# Substitutions in a minibinder against the cyclin-dependent kinases regulatory subunit

The starting design is a 90-residue minibinder with four strands and two helices. Its sheet lies across strands and loops of the target, the cyclin-dependent kinases regulatory subunit from Bilateria, while its helices meet the target's C-terminal tail.

Target: MAQKNIYYSDKYYDDKYEYRHVVLPKEIAKLVPKSRLMSETEWRGIGVQQSHGWVHYMIHEPEPHILLFRRAVTPTELPSQEEQMQAELCSQ

Starting design: SYYMKILKEIEEDKPVPIIYRKGNKILIGLLSRSEESENENGEYEAALNVEYKGKTKILRATFKKGDFEKNKKKLLKLFEEAIEWFKSLQ

A model of the two together, with the target as the first chain:
């Protein structure tokens, strides 16, 4: 199956997980269940190619073609500097 | 600036991860431009989808293409609403 034009984001982190989102082309987005999360076998079956351990953890209903993944981090995989955007609103 | 980078990426239909840290608690979300939401006046929907400990919330605002001052005010309001929701879970 040729799954061209799948976009894989850079990773972003909290203290327990690394996260990534994957943007599907329109043709294969139709295969994404709207009301349930996919198993590893299912998202591999629609063409997503990434290492083991990623979990489809949340549905992004405004754009169902964007799949949201996370997996547990080990201390050796944490970035040495903050590459992530953080926001503290001035109301605090 | 941080907010201008976010606003430019959203206008270009590029999703942006959002991370809010308060002590040892972290809120993770994705800000995106809702699919096929642009009208003839250049207005479109931005949506912020956040998750904390299995609970989720979607927050929406109307942005105007090219009006980054208006969009910045809308973005700050989305962040305030997300933080209010996050605090309600504490």
């Amino acid at each position: 199956m040729a799954q061209k034009n799948i976009y894989y984001s850079d990773k972003y982190y909290d203290d327990k997980y690394e996260y990534r989102h994957v943007v599907l082309p329109k043709e294969i987005a139709k295969l994404v269940p709207k009301s349930r999360l996919m198993s590893e076998t299912e998202w591999r079956g629609i063409g997503v190619q990434q290492s083991h351990g990623w979990v489809h953890y949340m549905i992004h209903e405004p754009e169902p073609h964007i799949l949201l993944f996370r997996r547990a981090v080990t201390p050796t995989e944490l970035p040495s500097q903050e590459e992530q955007m953080q926001a503290e609103l001035c109301s605090q | 600036s941080y907010y201008m980078k976010i606003l430019k990426e959203i206008e270009e239909d590029k999703p942006v991860p959002i991370i809010y840290r308060k002590g040892n608690k972290i809120l993770i979300g994705l800000l995106s431009r809702s699919e096929e939401s642009e009208n003839e006046n250049g207005e479109y929907e931005a949506a912020l989808n956040v998750e904390y400990k299995g609970k989720t919330k979607i927050l929406r605002a109307t942005f105007k293409k090219g009006d980054f001052e208006k969009n910045k005010k809308k973005l700050l309001k989305l962040f305030e609403e997300a933080i209010e929701w996050f605090k309600s879970l504490q």

Binder P15, P17, I28 and L30 cover a largely aromatic patch around target Y12, Y19 and H21. The binder's third and fourth strands face the target loop from M58 to P62. All structures are modelled, and every verdict on binding comes from prediction rather than measurement.

## Round 1: I28->K

I28->K, in the second strand, is computed to be strongly unfavorable. Isoleucine rests against target Y12, D14 and Y19, whereas the lysine variant cannot be placed reliably. Losing nonpolar contact with the two rings may be costly in this background.

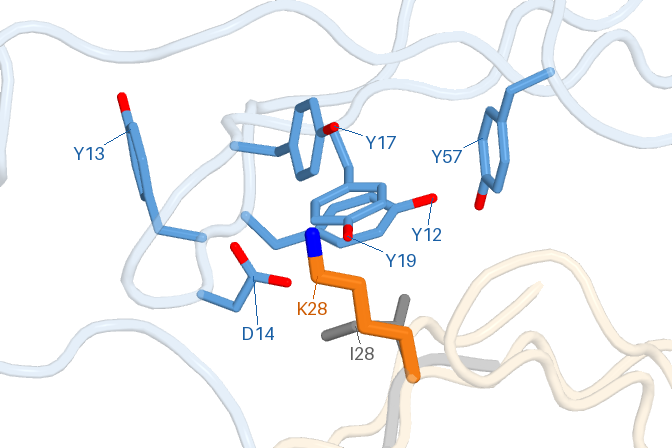
I28->K overlaid on the earlier pose, with the old side chain gray, the new one orange and target residues, including Y12, D14 and Y19, blue. Each close-up shows one of several predicted models, with close polar atoms joined by dashes; a bond that most other predictions lack is treated as absent in the text.

## Round 2: S37->E

The loop substitution S37->E is also computed to be strongly unfavorable. Serine has no persistent contact with the target, so the contacts do not explain why the variant lacks a dependable pose.

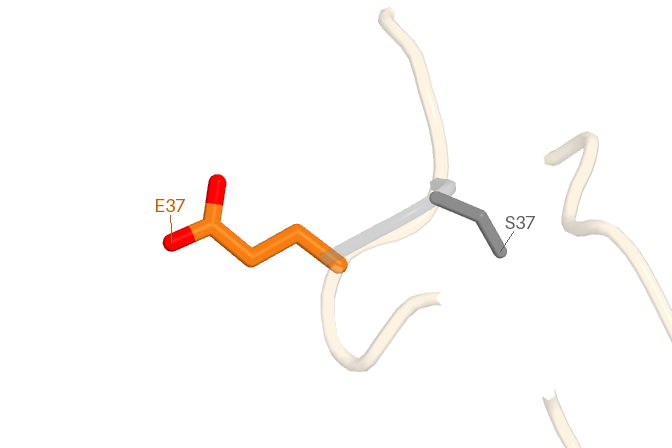
S37->E overlaid on the earlier pose, with no target residue near enough to draw.

## Round 3: E12->K and I28->K

Together, E12->K and I28->K are computed to be unfavorable. The first reverses a charge in the first helix, at a site without lasting target contact, and the second again removes isoleucine from target Y12 and Y19. Placement remains uncertain.

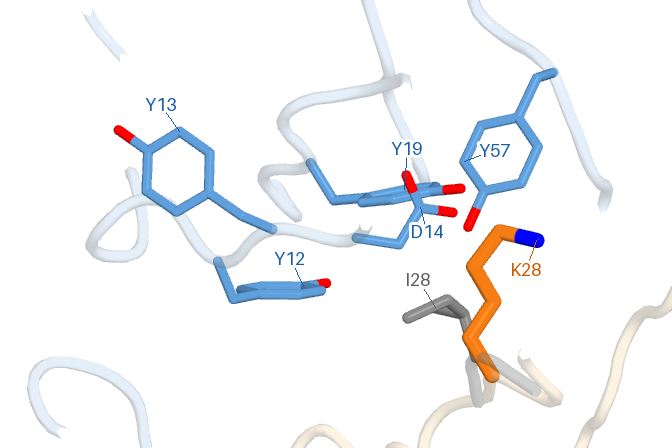
I28->K beside target Y12, D14 and Y19.

## Round 4: I6->M

In the first helix, I6->M is computed to be unfavorable. Isoleucine does not consistently reach the target, and the methionine variant has no trustworthy pose, leaving the cause open.

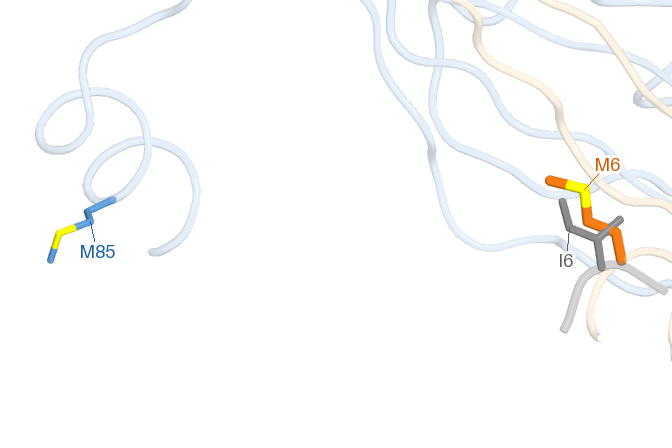
I6->M near target M85.

## Round 5: Y20->D and I83->Y

The pair Y20->D and I83->Y is computed to be highly unfavorable. Binder Y20, in the first strand, grazes target Q92, and I83, in the second helix, meets target L89. A new charge and a larger ring could disturb this seat for the tail, though the variant's position is unresolved.

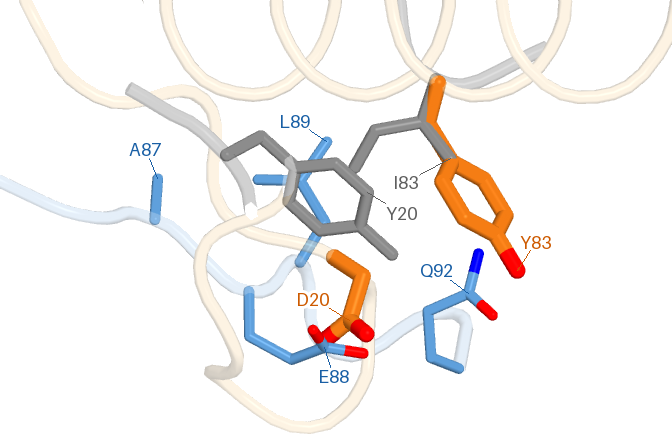
Y20->D and I83->Y superimposed on the earlier pose, near target L89 and Q92.

## Round 6: E51->T and F79->M

Combining E51->T with F79->M is computed to be unfavorable. In the third strand, E51 lies against target Y57 and M58 and forms a salt bridge with R70, while binder F79 touches target L89. Threonine cannot keep the bridge and methionine lacks the ring, but neither loss is isolated, and no clear pose emerges.

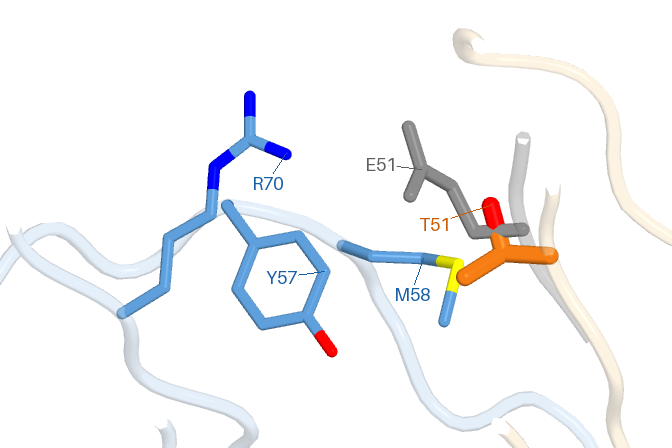
E51->T beside target Y57, M58 and R70.

## Round 7: P15->N

P15->N is computed to be unfavorable. This loop proline sits against target H21 and I66, and the variant docks ambiguously. Asparagine probably sacrifices both nonpolar contact and backbone rigidity.

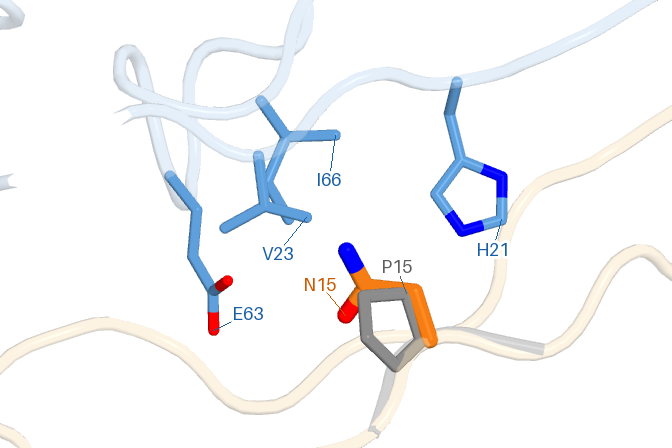
P15->N overlaid on the earlier pose, near target H21, V23 and I66.

## Round 8: I28->K and N49->L

Together, I28->K and N49->L are computed to be strongly favorable, and both enter the incumbent. Lysine keeps contact with target Y19 but leaves Y12 and D14. In the third strand, asparagine's contact with target M58 and hydrogen bonds to H60 and the I59 backbone give way to leucine lying against H60.

Elsewhere, binder P15 gains target V23, and binder D13 no longer sits near the like charge of target E63. Binder E35 loses its backbone hydrogen bond to target P62, and binder E51 its salt bridge to target R70. Because I28->K alone is strongly unfavorable, leucine makes the difference in this background, perhaps because nonpolar packing avoids the cost of stripping water from an amide. Whether lysine helps alongside it is untested.

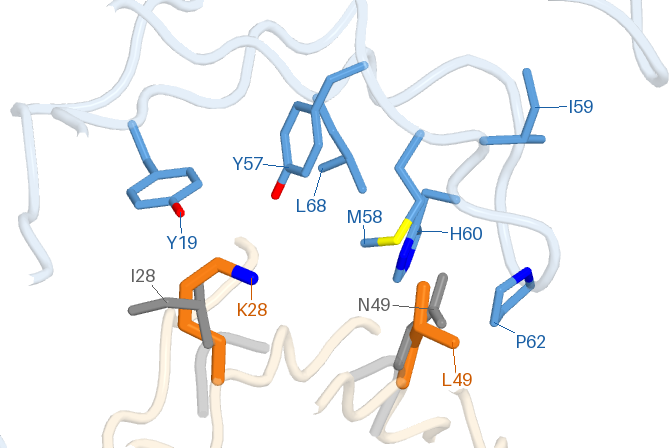
N49->L and I28->K with target Y19, M58, H60 and P62.

## Round 9: P15->I and L30->N

Against the new incumbent, P15->I with L30->N is computed to be markedly unfavorable. Proline covers target H21, V23 and I66, and the second-strand leucine spans target H21 and H60. The variant has no settled pose, plausibly because a looser loop and a polar amide suit this patch poorly.

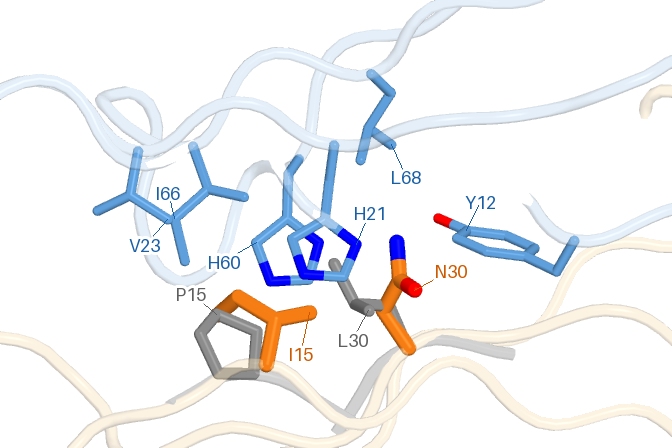
P15->I and L30->N overlaid on the earlier pose, near target H21, H60 and I66.

## Round 10: E35->D and A82->I

E35->D paired with A82->I is computed to be unfavorable. The incumbent's loop glutamate forms a salt bridge with target K26, whereas the shorter aspartate only brushes target E63. Binder position 82, in the second helix, makes no regular contact in either form. The lost bridge may outweigh new contacts from binder R21, I26 and K28 to target E82, D15 and Y57, respectively, although the isoleucine could also contribute.

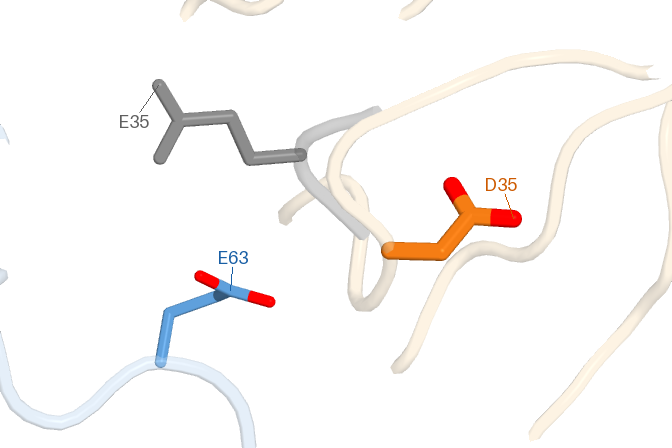
E35->D near target E63, with the old binder overlaid on the new pose.

## Round 11: F79->Y

F79->Y is computed to be roughly neutral, so the incumbent keeps phenylalanine. Either ring reaches from the second helix to target L89, suggesting that the hydroxyl adds little.

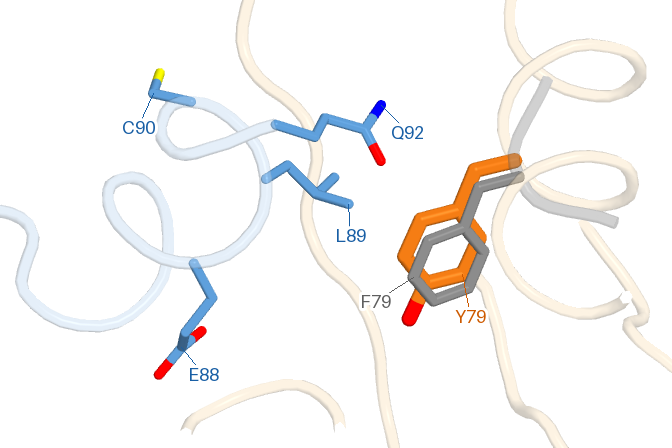
F79->Y beside target E88, L89 and C90.

## Round 12: I19->Q and L49->W

The combination of I19->Q and L49->W is computed to be strongly unfavorable. Binder I19, in the first strand, contacts target Q86, and binder L49 contacts target H60. Glutamine adds polarity and tryptophan may crowd the target loop, but the variant cannot be positioned well enough to tell.

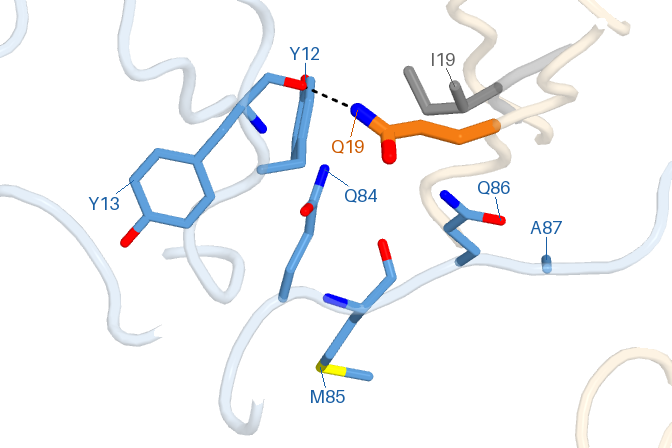
I19->Q among target Y12, Y13, Q86 and A87.

## Round 13: I19->A

I19->A is computed to be favorable and joins the incumbent. Packing against target Q86 is replaced by backbone-to-backbone hydrogen bonds with target A87 and L89, while binder I26 loses contact with target D14. The small side chain probably lets the tail approach and pair with the first strand.

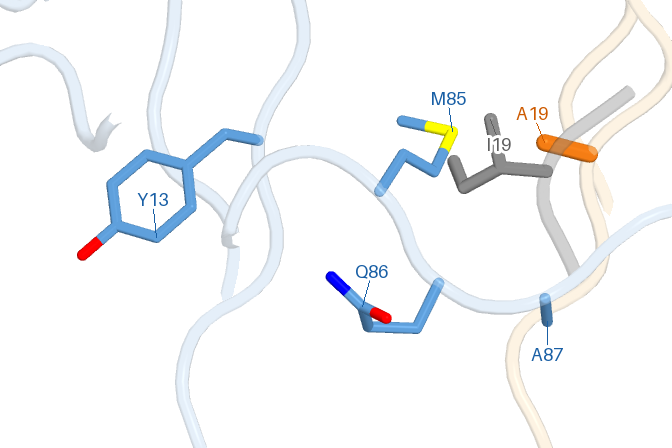
I19->A beside target M85, Q86 and A87.

## Round 14: L49->F

L49->F is computed to be about neutral and is not retained. Leucine now touches target H60 and P62. Phenylalanine also reaches target M58 and E61 as the pose shifts, but the broader contact brings no clear predicted gain.

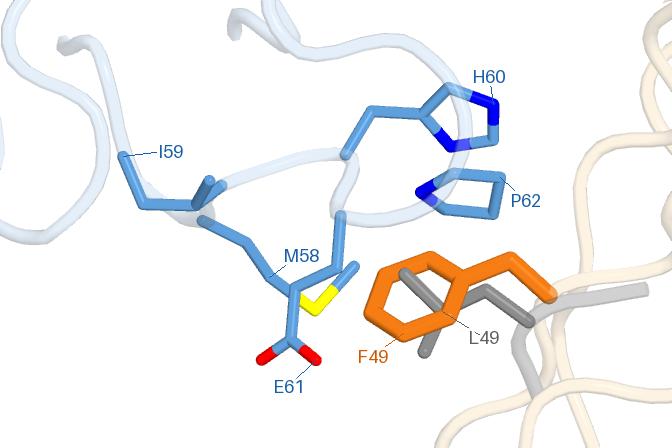
L49->F against target M58, H60, E61 and P62.

## Round 15: I18->A and R60->K

Jointly, I18->A and R60->K are computed to be highly unfavorable. Binder I18 only skims target A87 and E88, as binder R60, in the fourth strand, does target P62. Such light contacts do not explain the variant's uncertain placement, although trimming I18 might destabilize the first strand.

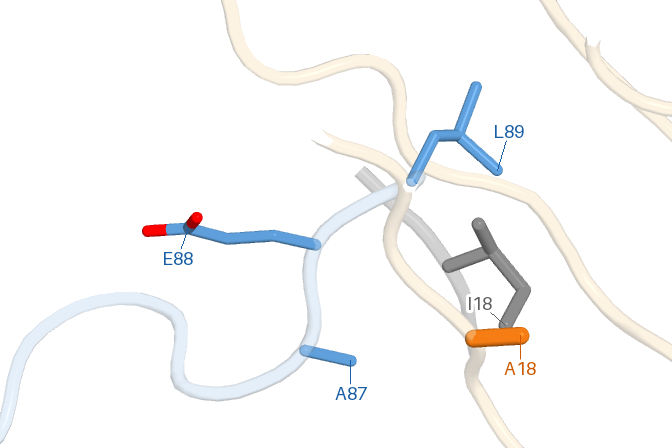
I18->A superimposed on the earlier pose, near target A87, E88 and L89.

## Round 16: P15->N and Y20->I

P15->N with Y20->I is computed to be strongly unfavorable. The pair removes proline from target H21, V23 and I66, along with a tyrosine that now rests on target L89. No reliable pose results, and either loss could be responsible.

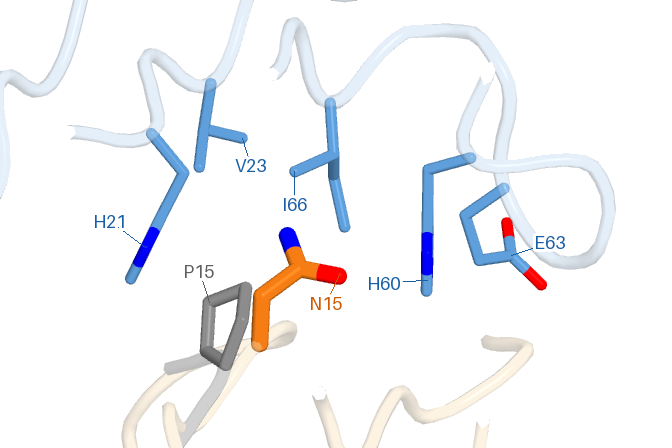
P15->N overlaid on the earlier pose, beside target H21, V23 and I66.

## Round 17: A19->K and I58->M

Introducing A19->K and I58->M is computed to be markedly unfavorable. Alanine pairs with the backbone of target A87 and L89, and the fourth-strand isoleucine meets target P62. A long lysine may obstruct the tail, though the variant's pose is doubtful and methionine may share the blame.

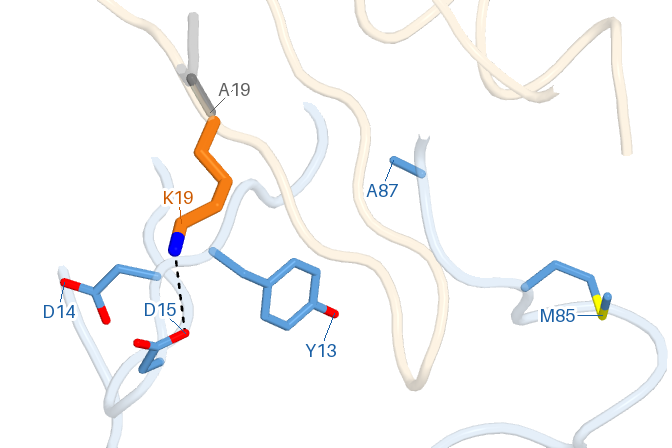
A19->K near target Y13, D14, M85 and A87.

## Round 18: A19->F

A19->F is computed to be unfavorable. The ring lies against target Y12 and Y13, but the backbone hydrogen bonds to target A87 and L89 disappear. This supports the inference that bulk here interferes with pairing to the tail.

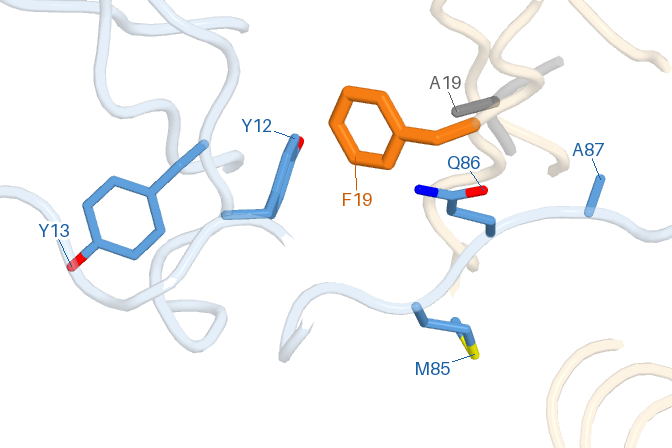
A19->F beside target Y12, Y13 and A87.

## The design with I19->A, I28->K and N49->L

The best design is the incumbent from round 13, carrying I19->A, I28->K and N49->L. It is computed to be far more favorable than the start, and its interface is predicted with confidence.

Final design: SYYMKILKEIEEDKPVPIAYRKGNKILKGLLSRSEESENENGEYEAALLVEYKGKTKILRATFKKGDFEKNKKKLLKLFEEAIEWFKSLQ

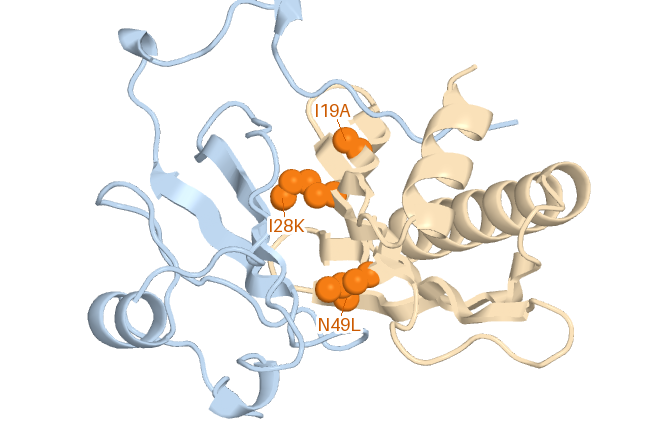
The final complex, with the target pale blue, the binder pale orange and the side chains changed by I19->A, I28->K and N49->L as orange spheres.

The predictions favor nonpolar cover for target Y12, H21, V23 and I66, supplied by binder P15, P17 and L30, with K28 resting on target Y19. At target H60 and P62, they favor leucine or phenylalanine at binder position 49, flanked by binder A47 and I58 and a hydrogen bond from S32. For the target's tail, they favor a small residue at binder position 19, allowing backbone pairing, while binder Y2, Y20 and either phenylalanine or tyrosine at 79 lie against target A87 to L89.

The predictions argue against replacing binder P15, placing bulk at 19, or introducing K28 while 49 remains asparagine. Polar replacements for L30, aspartate at 20, a shorter acid at 35 and tryptophan at 49 also merit caution, although each appears only alongside another substitution.